Substitutions in a minibinder against an MmcQ/YjbR family protein

The target is an MmcQ/YjbR family DNA-binding protein from Actinomycetota.

Target sequence: MGPIEKAIRGSCSDGMRLSTPTGRGEFSIARVDSKGIVLLLGAKEAWTPLPWSCIEGVGAFLAPREWVPIGSKYETTADARTLDGYLKGYMKRATAGWVAAVLERAGVIEIDRSRPARVRLR

Starting binder sequence: HKNLSVKELREQIYEVLADLVQPDLSPEEKKRKLEELRRLVLELVKQHGKNPKFGKDLRKMGEKIKVFKYDSPKFDDVINEIIELMNEVFRKSR

In silico complex, binder last:
Amino acid sequence: MGPIEKAIRGSCSDGMRLSTPTGRGEFSIARVDSKGIVLLLGAKEAWTPLPWSCIEGVGAFLAPREWVPIGSKYETTADARTLDGYLKGYMKRATAGWVAAVLERAGVIEIDRSRPARVRLR
Amino acid sequence: HKNLSVKELREQIYEVLADLVQPDLSPEEKKRKLEELRRLVLELVKQHGKNPKFGKDLRKMGEKIKVFKYDSPKFDDVINEIIELMNEVFRKSR
């Protein structure tokens, strides 16, 4: 079990609701188990599976960096310098804001809520 | 023989999709899970492919999944496309 998986499974549970980093919306965790996490995103509750390899890879992505922008939900091209760009290697839609909220809840990252919002490993 | 509801098909399709996004599937596991996904999607097409809200998108995916190969170099991209389509189909089926 990777360290981020351990932190998430120790602080998050099925059915938990979280706010986005901007505070303008909520989403929920549908399931947390040995396969990964499943999020229900946005008003449409889009079923979004994230395997632990994806989530643990956020740690590896952030580790050599200091502050990393979350990235724009409106950008259609992956920007490799952002969390959004990393996560688009797993999912074609923007997920970075919701993933950042989960990681913050688990104590894995800090979020600087400046404009643009940025994250780093704790 | 029993027709599965849209809800039951949704649950089974999502469970197979959660397995197919795992990084360490053997080629045999990929093939087997893809065959199960194909069966479920084609059953959804059979039961609901004429639905005016989502039937056209569903039939289009049905044609794609018939020819999709477990060893495709675009496997992960296609699985993610299927997830997004299933999200739209199941949202519209409510």
């Amino acid at each position: 079990m990777g360290p981020i998986e351990k932190a998430i499974r120790g602080s998050c549970s099925d059915g938990m609701r979280l706010s986005t980093p901007t505070g303008r919306g909520e989403f929920s965790i549908a399931r947390v188990d040995s396969k990964g996490i499943v999020l229900l995103l946005g008003a449409k509750e889009a079923w979004t599976p994230l395997p632990w390899s994806c989530i643990e890879g956020v740690g590896a992505f952030l580790a050599p960096r200091e502050w990393v922008p979350i990235g724009s939900k409106y950008e259609t091209t992956a920007d490799a310098r952002t969390l959004d760009g990393y996560l688009k290697g797993y999912m074609k839609r923007a997920t970075a804001g919701w993933v950042a909220a989960v990681l913050e809840r688990a104590g894995v990252i800090e979020i600087d809520r400046s404009r643009p919002a940025r994250v780093r490993l704790r | 023989h029993k027709n599965l509801s849209v809800k039951e098909l949704r649950e089974q399709i999502y469970e197979v999709l959660a397995d197919l996004v795992q990084p360490d599937l053997s080629p045999e596991e990929k093939k087997r899970k893809l065959e199960e996904l194909r069966r479920l999607v084609l059953e959804l097409v059979k039961q609901h492919g004429k639905n005016p809200k989502f039937g056209k998108d569903l039939r289009k995916m049905g044609e794609k999944i018939k020819v999709f190969k477990y060893d495709s170099p675009k496997f992960d991209d296609v699985i993610n496309e299927i997830i997004e389509l299933m999200n739209e189909v199941f949202r519209k089926s409510r």

All complexes here are computer models, and the binding outcomes drawn from them are predicted rather than measured.

Predicted binding strength for the binder's R94→I variant seems about level with that of the starting design. R94, in the binder's tail, forms a salt bridge with target E45 and a hydrogen bond to the backbone of target K44. Isoleucine can make neither and finds no lasting contact, which suggests that these links contribute little. The starting sequence remains the working design, on which variants are built.

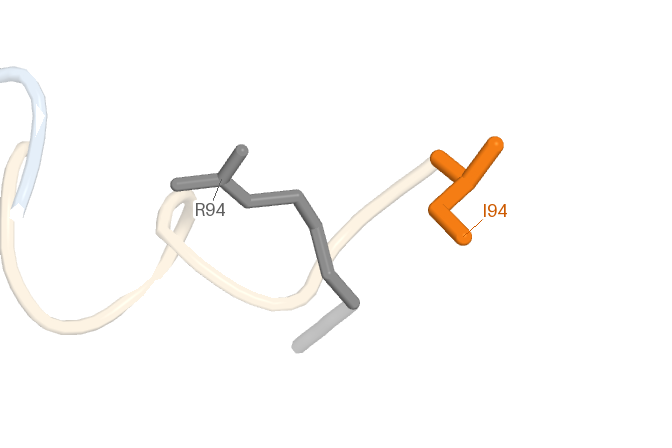
Binder R94→I, with the old binder laid onto the new pose, the old side chain gray and the new one orange; target residues, blue in close-ups, are too distant to be drawn here. Here and below, any dashes link polar atoms that lie close in one sampled model; some don't hold up in repeat predictions, and the text doesn't count them.

V21→L renders the binder far less potent at binding the target, according to the prediction. V21, on the binder's first helix, rests against target P49 and P51. With leucine there, the complex can no longer be modeled reliably. Both side chains are hydrophobic, so the likely problem is shape: leucine reaches farther and may not fit against the rigid proline rings. Valine stays.

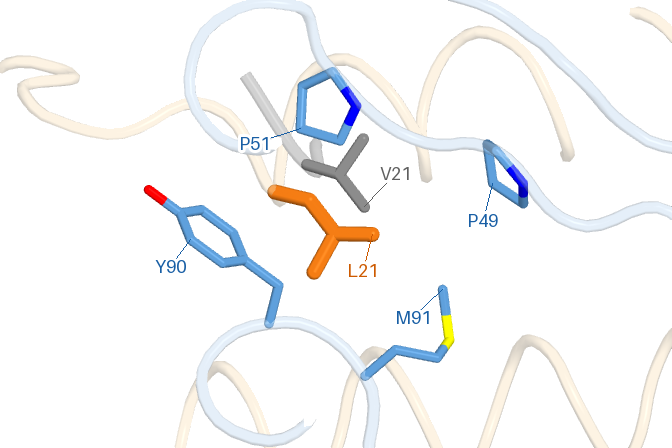
Binder V21→L beside target P49, P51, Y90 and M91.

Set against the working design, the N87→E variant is predicted to bind far more weakly. N87, on the binder's fourth helix, lies against target A46 and W47 and hydrogen bonds to the W47 backbone. The variant has no dependable binding arrangement. Glutamate is longer, charged and unable to donate a hydrogen bond as the asparagine amide can, and any of these differences could matter so close to the target backbone. N87 is kept.

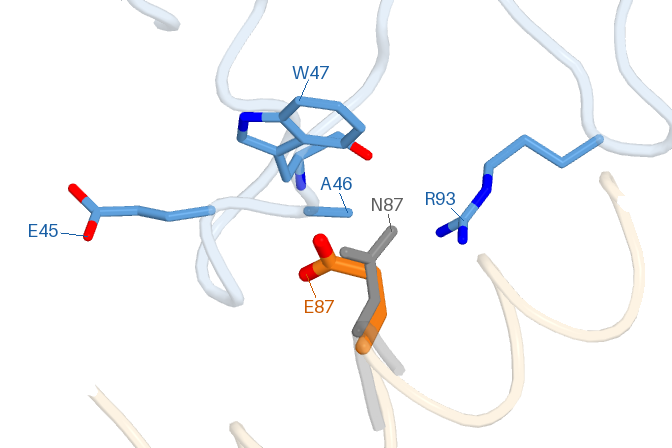
Binder N87→E, laid onto the earlier pose, with target E45, A46, W47 and R93.

In silico, E15→W/E84→W/N87→W should sharply lower affinity for the target. In the working design, binder E15 forms salt bridges with target R31 and K35, binder E84 pairs with target R93, and binder N87 supplies its backbone hydrogen bond. Bulky tryptophans replace all this polar chemistry, and no convincing complex emerges. The blame cannot be divided among the substitutions, and none is adopted.

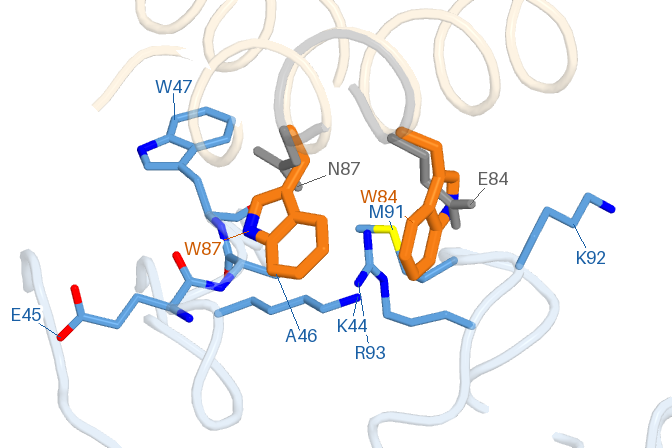
Binder E84→W/N87→W, laid onto the earlier pose, with target K44 to W47 and M91 to R93.

For L17→A, the predicted binding verdict is strongly unfavorable. L17, on the binder's first helix, presses against target W47, whose broad ring suits a hydrophobic partner. With alanine, the binder's placement becomes uncertain, plausibly because a methyl group is too short to cover that ring. The working design keeps leucine.

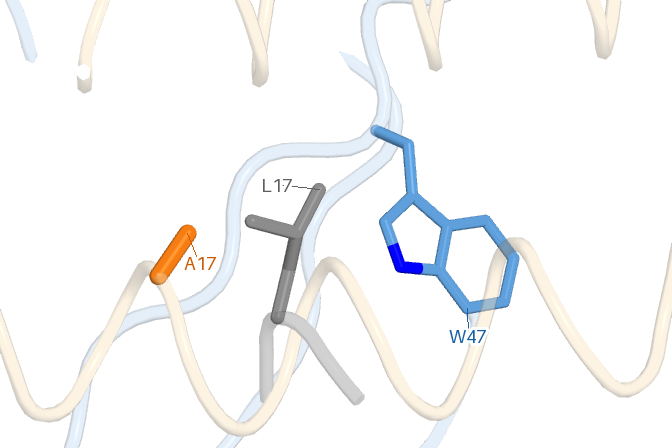
Binder L17→A beside target W47.

Predicted binding strength for the A18→F variant seems far higher than for the working design. A18, also on the binder's first helix, touches only target W47. Phenylalanine keeps that contact and extends to target R31, K35, G36, V38 and P49. The ring appears to fill space that alanine leaves empty, meeting nonpolar residues and perhaps the hydrocarbon stems of the charged ones. Binder N80 loses its hydrogen bond to the backbone of target Y90, apparently an affordable cost. F18 enters the working design.

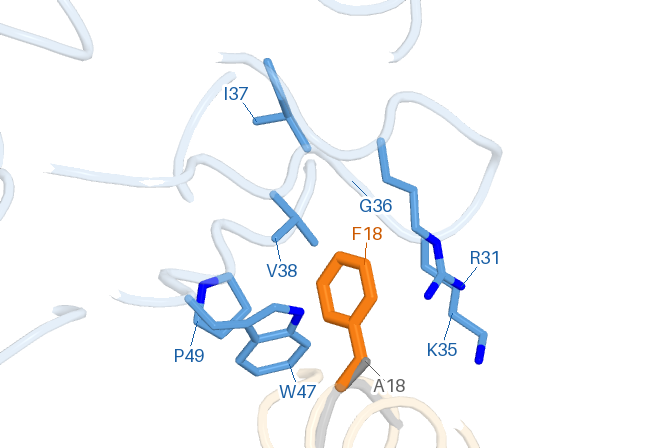
Binder A18→F among target R31, K35, G36, I37, V38, W47 and P49.

D77→E leaves the modeled binder neither clearly more nor less potent at binding the target. D77, on the binder's fourth helix, only grazes target K92 in the working design, while the longer glutamate forms a salt bridge with it. Such a pair may gain little because water already solvates both charges well. D77 stays.

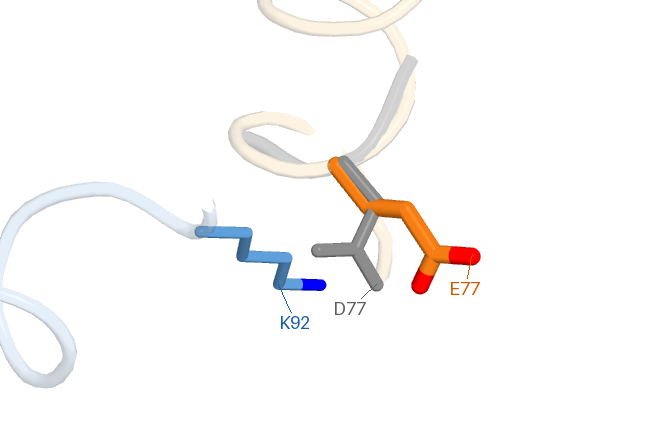
Binder D77→E beside target K92.

Compared with the working design, the Y14→I variant is expected to bind more weakly. Both residues, on the binder's first helix, contact target W47, and the variant even adds a salt bridge between binder E88 and target K44. The contacts alone therefore do not explain the loss, though a flat aromatic ring may fit the tryptophan better than a branched chain does. The substitution is dropped.

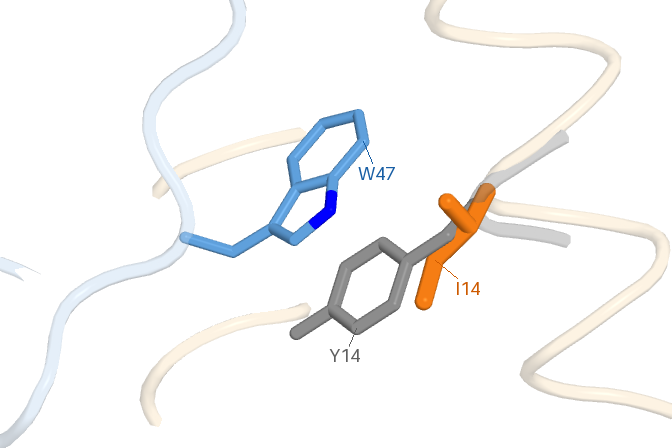
Binder Y14→I beside target W47.

By computation, N87→T should lower affinity for the target. Threonine gives up the close fit against target A46 and W47 and the hydrogen bond to the W47 backbone, merely brushing target K44 through W47. Binder F18 also loses its contact with W47. Together with the glutamate result, this suggests that polarity is not enough and that asparagine's particular reach and amide geometry matter. N87 remains.

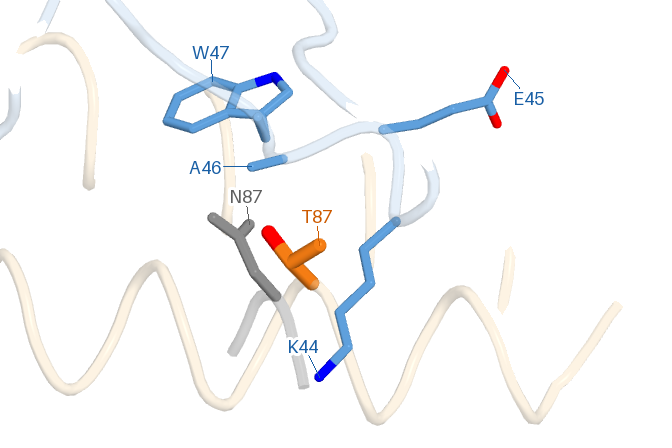
Binder N87→T with target K44, E45, A46 and W47.

Looking at Y14→W/L17→Y/V21→I, the computed binding verdict is strongly unfavorable. Binder W14 still meets target W47, but position 17 shifts from W47 to target P49. Binder I21 keeps target P51 while losing P49, and binder I83 loses P49 too. Enlarging neighbors along one helix face may disturb how they share this patch, although no single substitution can be blamed. The working design is unchanged.

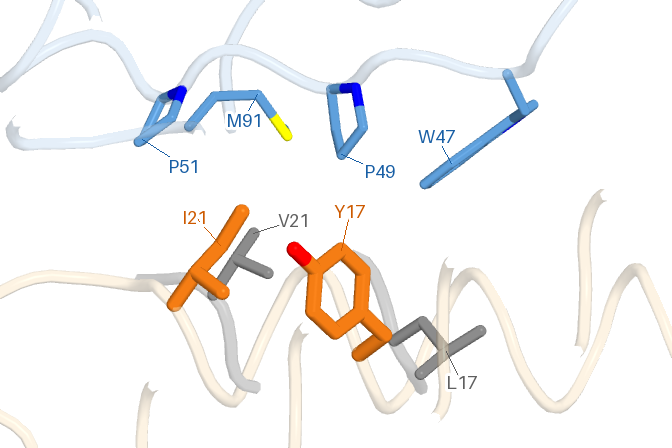
Binder L17→Y/V21→I with target W47, P49, P51 and M91.

Modeled binding strength for the Q22→Y variant seems lower than for the working design. Q22, in the loop after the binder's first helix, hydrogen bonds to the backbone of target K35. Tyrosine keeps that bond and adds packing against target K35 and P51. Elsewhere, binder F18 reaches target P51, and binder E84 gains packing and a salt bridge with target R93. These gains do not explain the decline, and they show that added contacts need not improve a prediction. Q22 is retained.

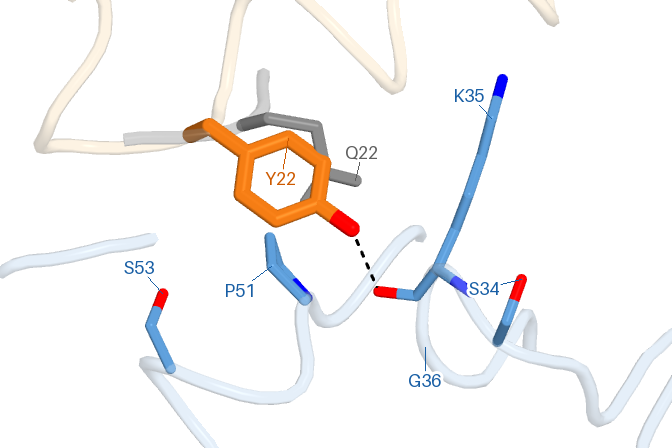
Binder Q22→Y with target S34, K35, G36, P51 and S53.

R91→Y is predicted to render the binder more potent at binding the target. R91, on the binder's fourth helix, lies against target K44, bringing positive charges together. Tyrosine preserves the contact with a neutral ring, and a salt bridge appears between binder E88 and target K44. Relief of repulsion is a plausible reason for the gain. The bridge may help, but it also appears in the Y14→I variant, so it is no guarantee. Y91 joins F18 in the working design.

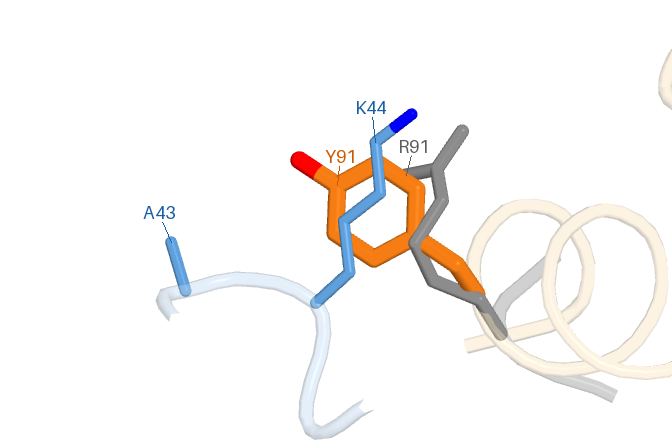
Binder R91→Y beside target A43 and K44.

The binder's F90→E variant and the working design are predicted to bind about the same. Neither residue at this fourth-helix position holds a contact with the target, which may be why so large a chemical change is tolerated. Binder R94 gains packing against target E45 while binder V21 loses target P51, with no clear net effect. F90 stays.

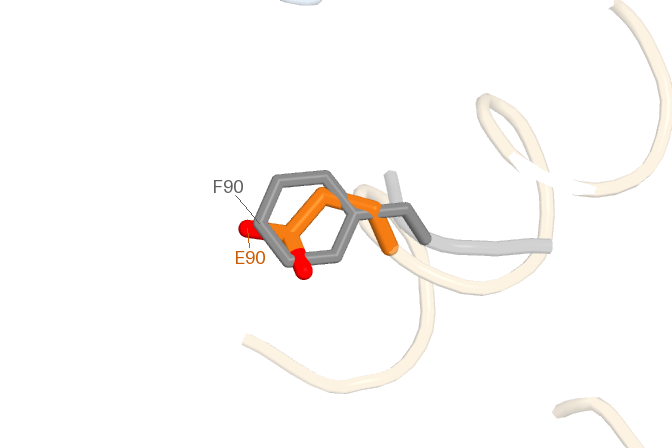
Binder F90→E, with no target residue near enough to be drawn.

In silico, R10→I should not appreciably alter affinity for the target. Position 10 is on the binder's first helix, but neither arginine nor isoleucine engages the target consistently, so there seems to be no interaction to gain or lose. The working design keeps R10.

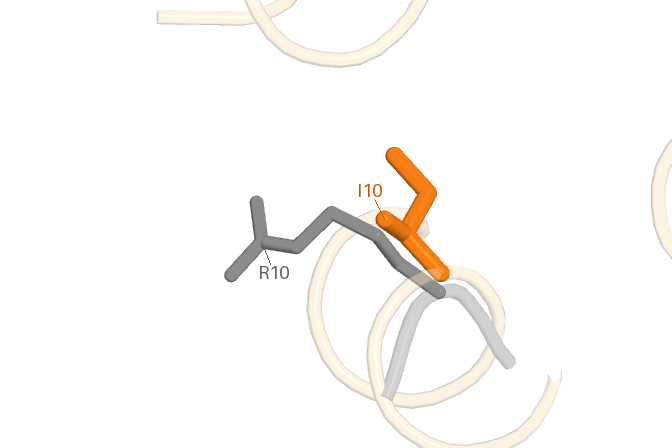
Binder R10→I, with no target residue within drawing range.

For F18→G/D77→Q/N80→M, the predicted binding verdict is strongly unfavorable. Beforehand, binder D77 only skims target K92, and binder N80 skims target Y90 and M91, whereas F18 is packed extensively among target residues including V38, W47 and P49. The variant yields no trustworthy complex. Losing the ring to glycine, which also tends to destabilize helices, is the likeliest cause, but this variant does not isolate it. All three substitutions are discarded.

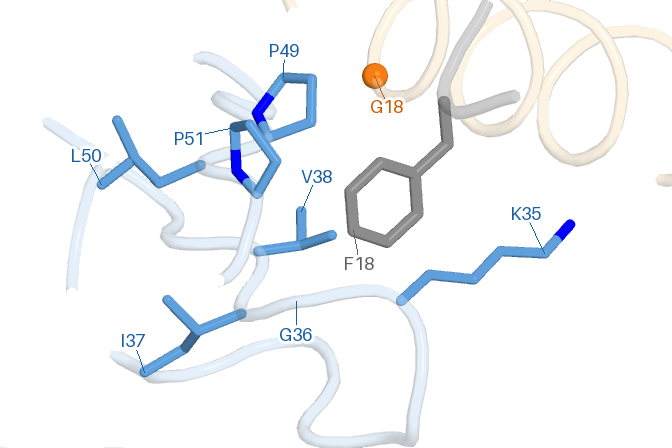
Binder F18→G with target K35 to V38 and P49 to P51.

Computed binding strength for the Y14→F/F18→W/N80→Q variant seems higher than for the working design. Binder W18 keeps every partner of F18, adds target I37 and L50, and hydrogen bonds to target D33. Its indole NH offers a donor that phenylalanine's ring lacks. Binder F14 maintains the contact with target W47, and binder Q80 only grazes target M91. In exchange, binder E15 loses its salt bridge to target K35, binder Q22 its hydrogen bond to that residue's backbone, and binder V21 its contact with target P51. The contacts point toward W18, but the gain belongs to the set, and all three substitutions are carried forward.

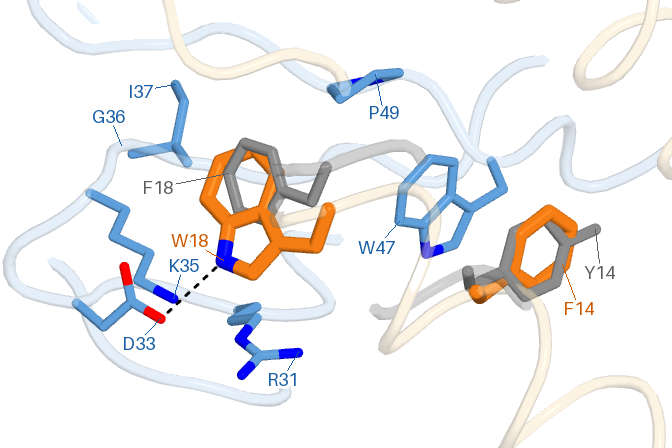
Binder Y14→F/F18→W with target R31, D33, K35, G36, I37, W47 and P49.

D19→E renders the binder neither noticeably more nor less potent in predicted binding. D19, on the binder's first helix, forms a salt bridge with target K35. Glutamate carries the same charge but makes only glancing contact, which suggests that this bridge contributes little. D19 is kept.

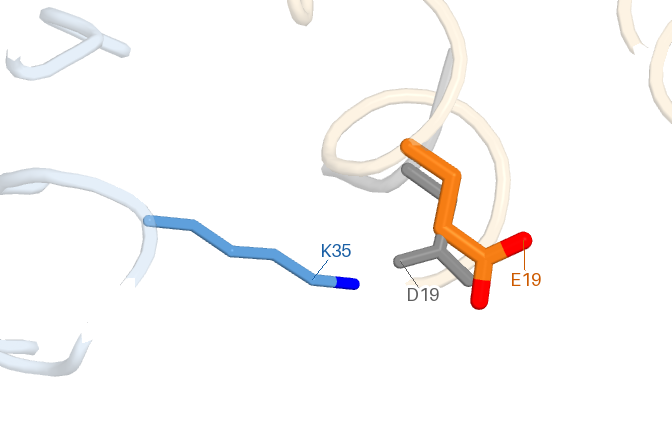
Binder D19→E beside target K35.

Against the working design, the R94→Q variant is expected to bind about equally well. Neutral glutamine loses the tail's salt bridge to target E45 and establishes nothing lasting in its place. As with isoleucine, the result suggests that this terminal arginine is dispensable. The substitution is not adopted.

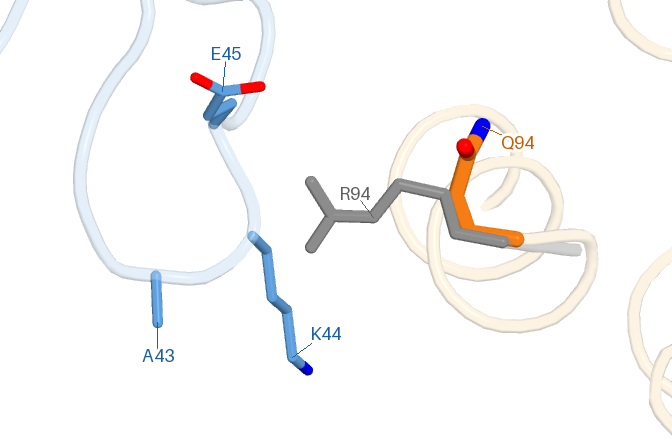
Binder R94→Q with target A43, K44 and E45.

The best design overall carries Y14→F/A18→W/N80→Q/R91→Y relative to the start. It is predicted to bind far better than the starting binder, and its interface is modeled with confidence.

Final binder sequence: HKNLSVKELREQIFEVLWDLVQPDLSPEEKKRKLEELRRLVLELVKQHGKNPKFGKDLRKMGEKIKVFKYDSPKFDDVIQEIIELMNEVFYKSR

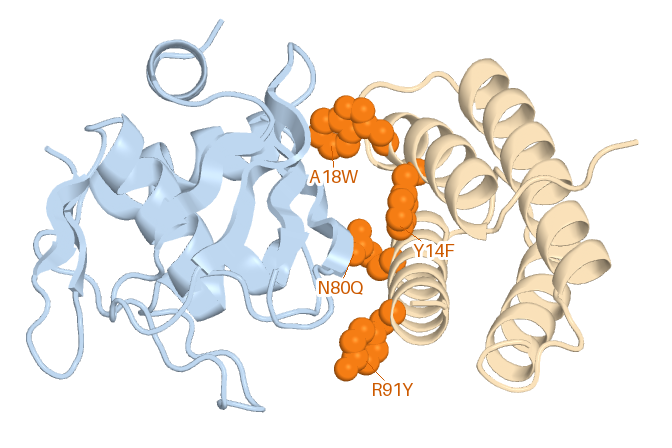
The whole final complex, with the target pale blue, the binder pale orange and the side chains that differ from the start as orange spheres.

The predictions favor a binder that covers target W47 and P49 with closely fitted hydrophobic side chains from its first and fourth helices. Above all, they favor a large aromatic at binder position 18: phenylalanine gives a large gain alone, and tryptophan, which also bonds to target D33, belongs to the best combination. Around it, the binder does best with phenylalanine or tyrosine at 14, leucine at 17 and compact valine at 21. Binder I83 shares this patch, though it is never varied.

On the fourth helix, the predictions favor asparagine at 87, bonded to the backbone of target W47, and neutral tyrosine over arginine at 91, beside target K44. They disfavor replacing binder N87, trimming L17, enlarging V21, placing isoleucine at 14 or tyrosine at 22, and enlarging 14, 17 and 21 together. Salt bridges from binder positions 19, 77 and 94 seem to matter little, as do the substitutions tried at 10 and 90, which make no lasting contact with the target.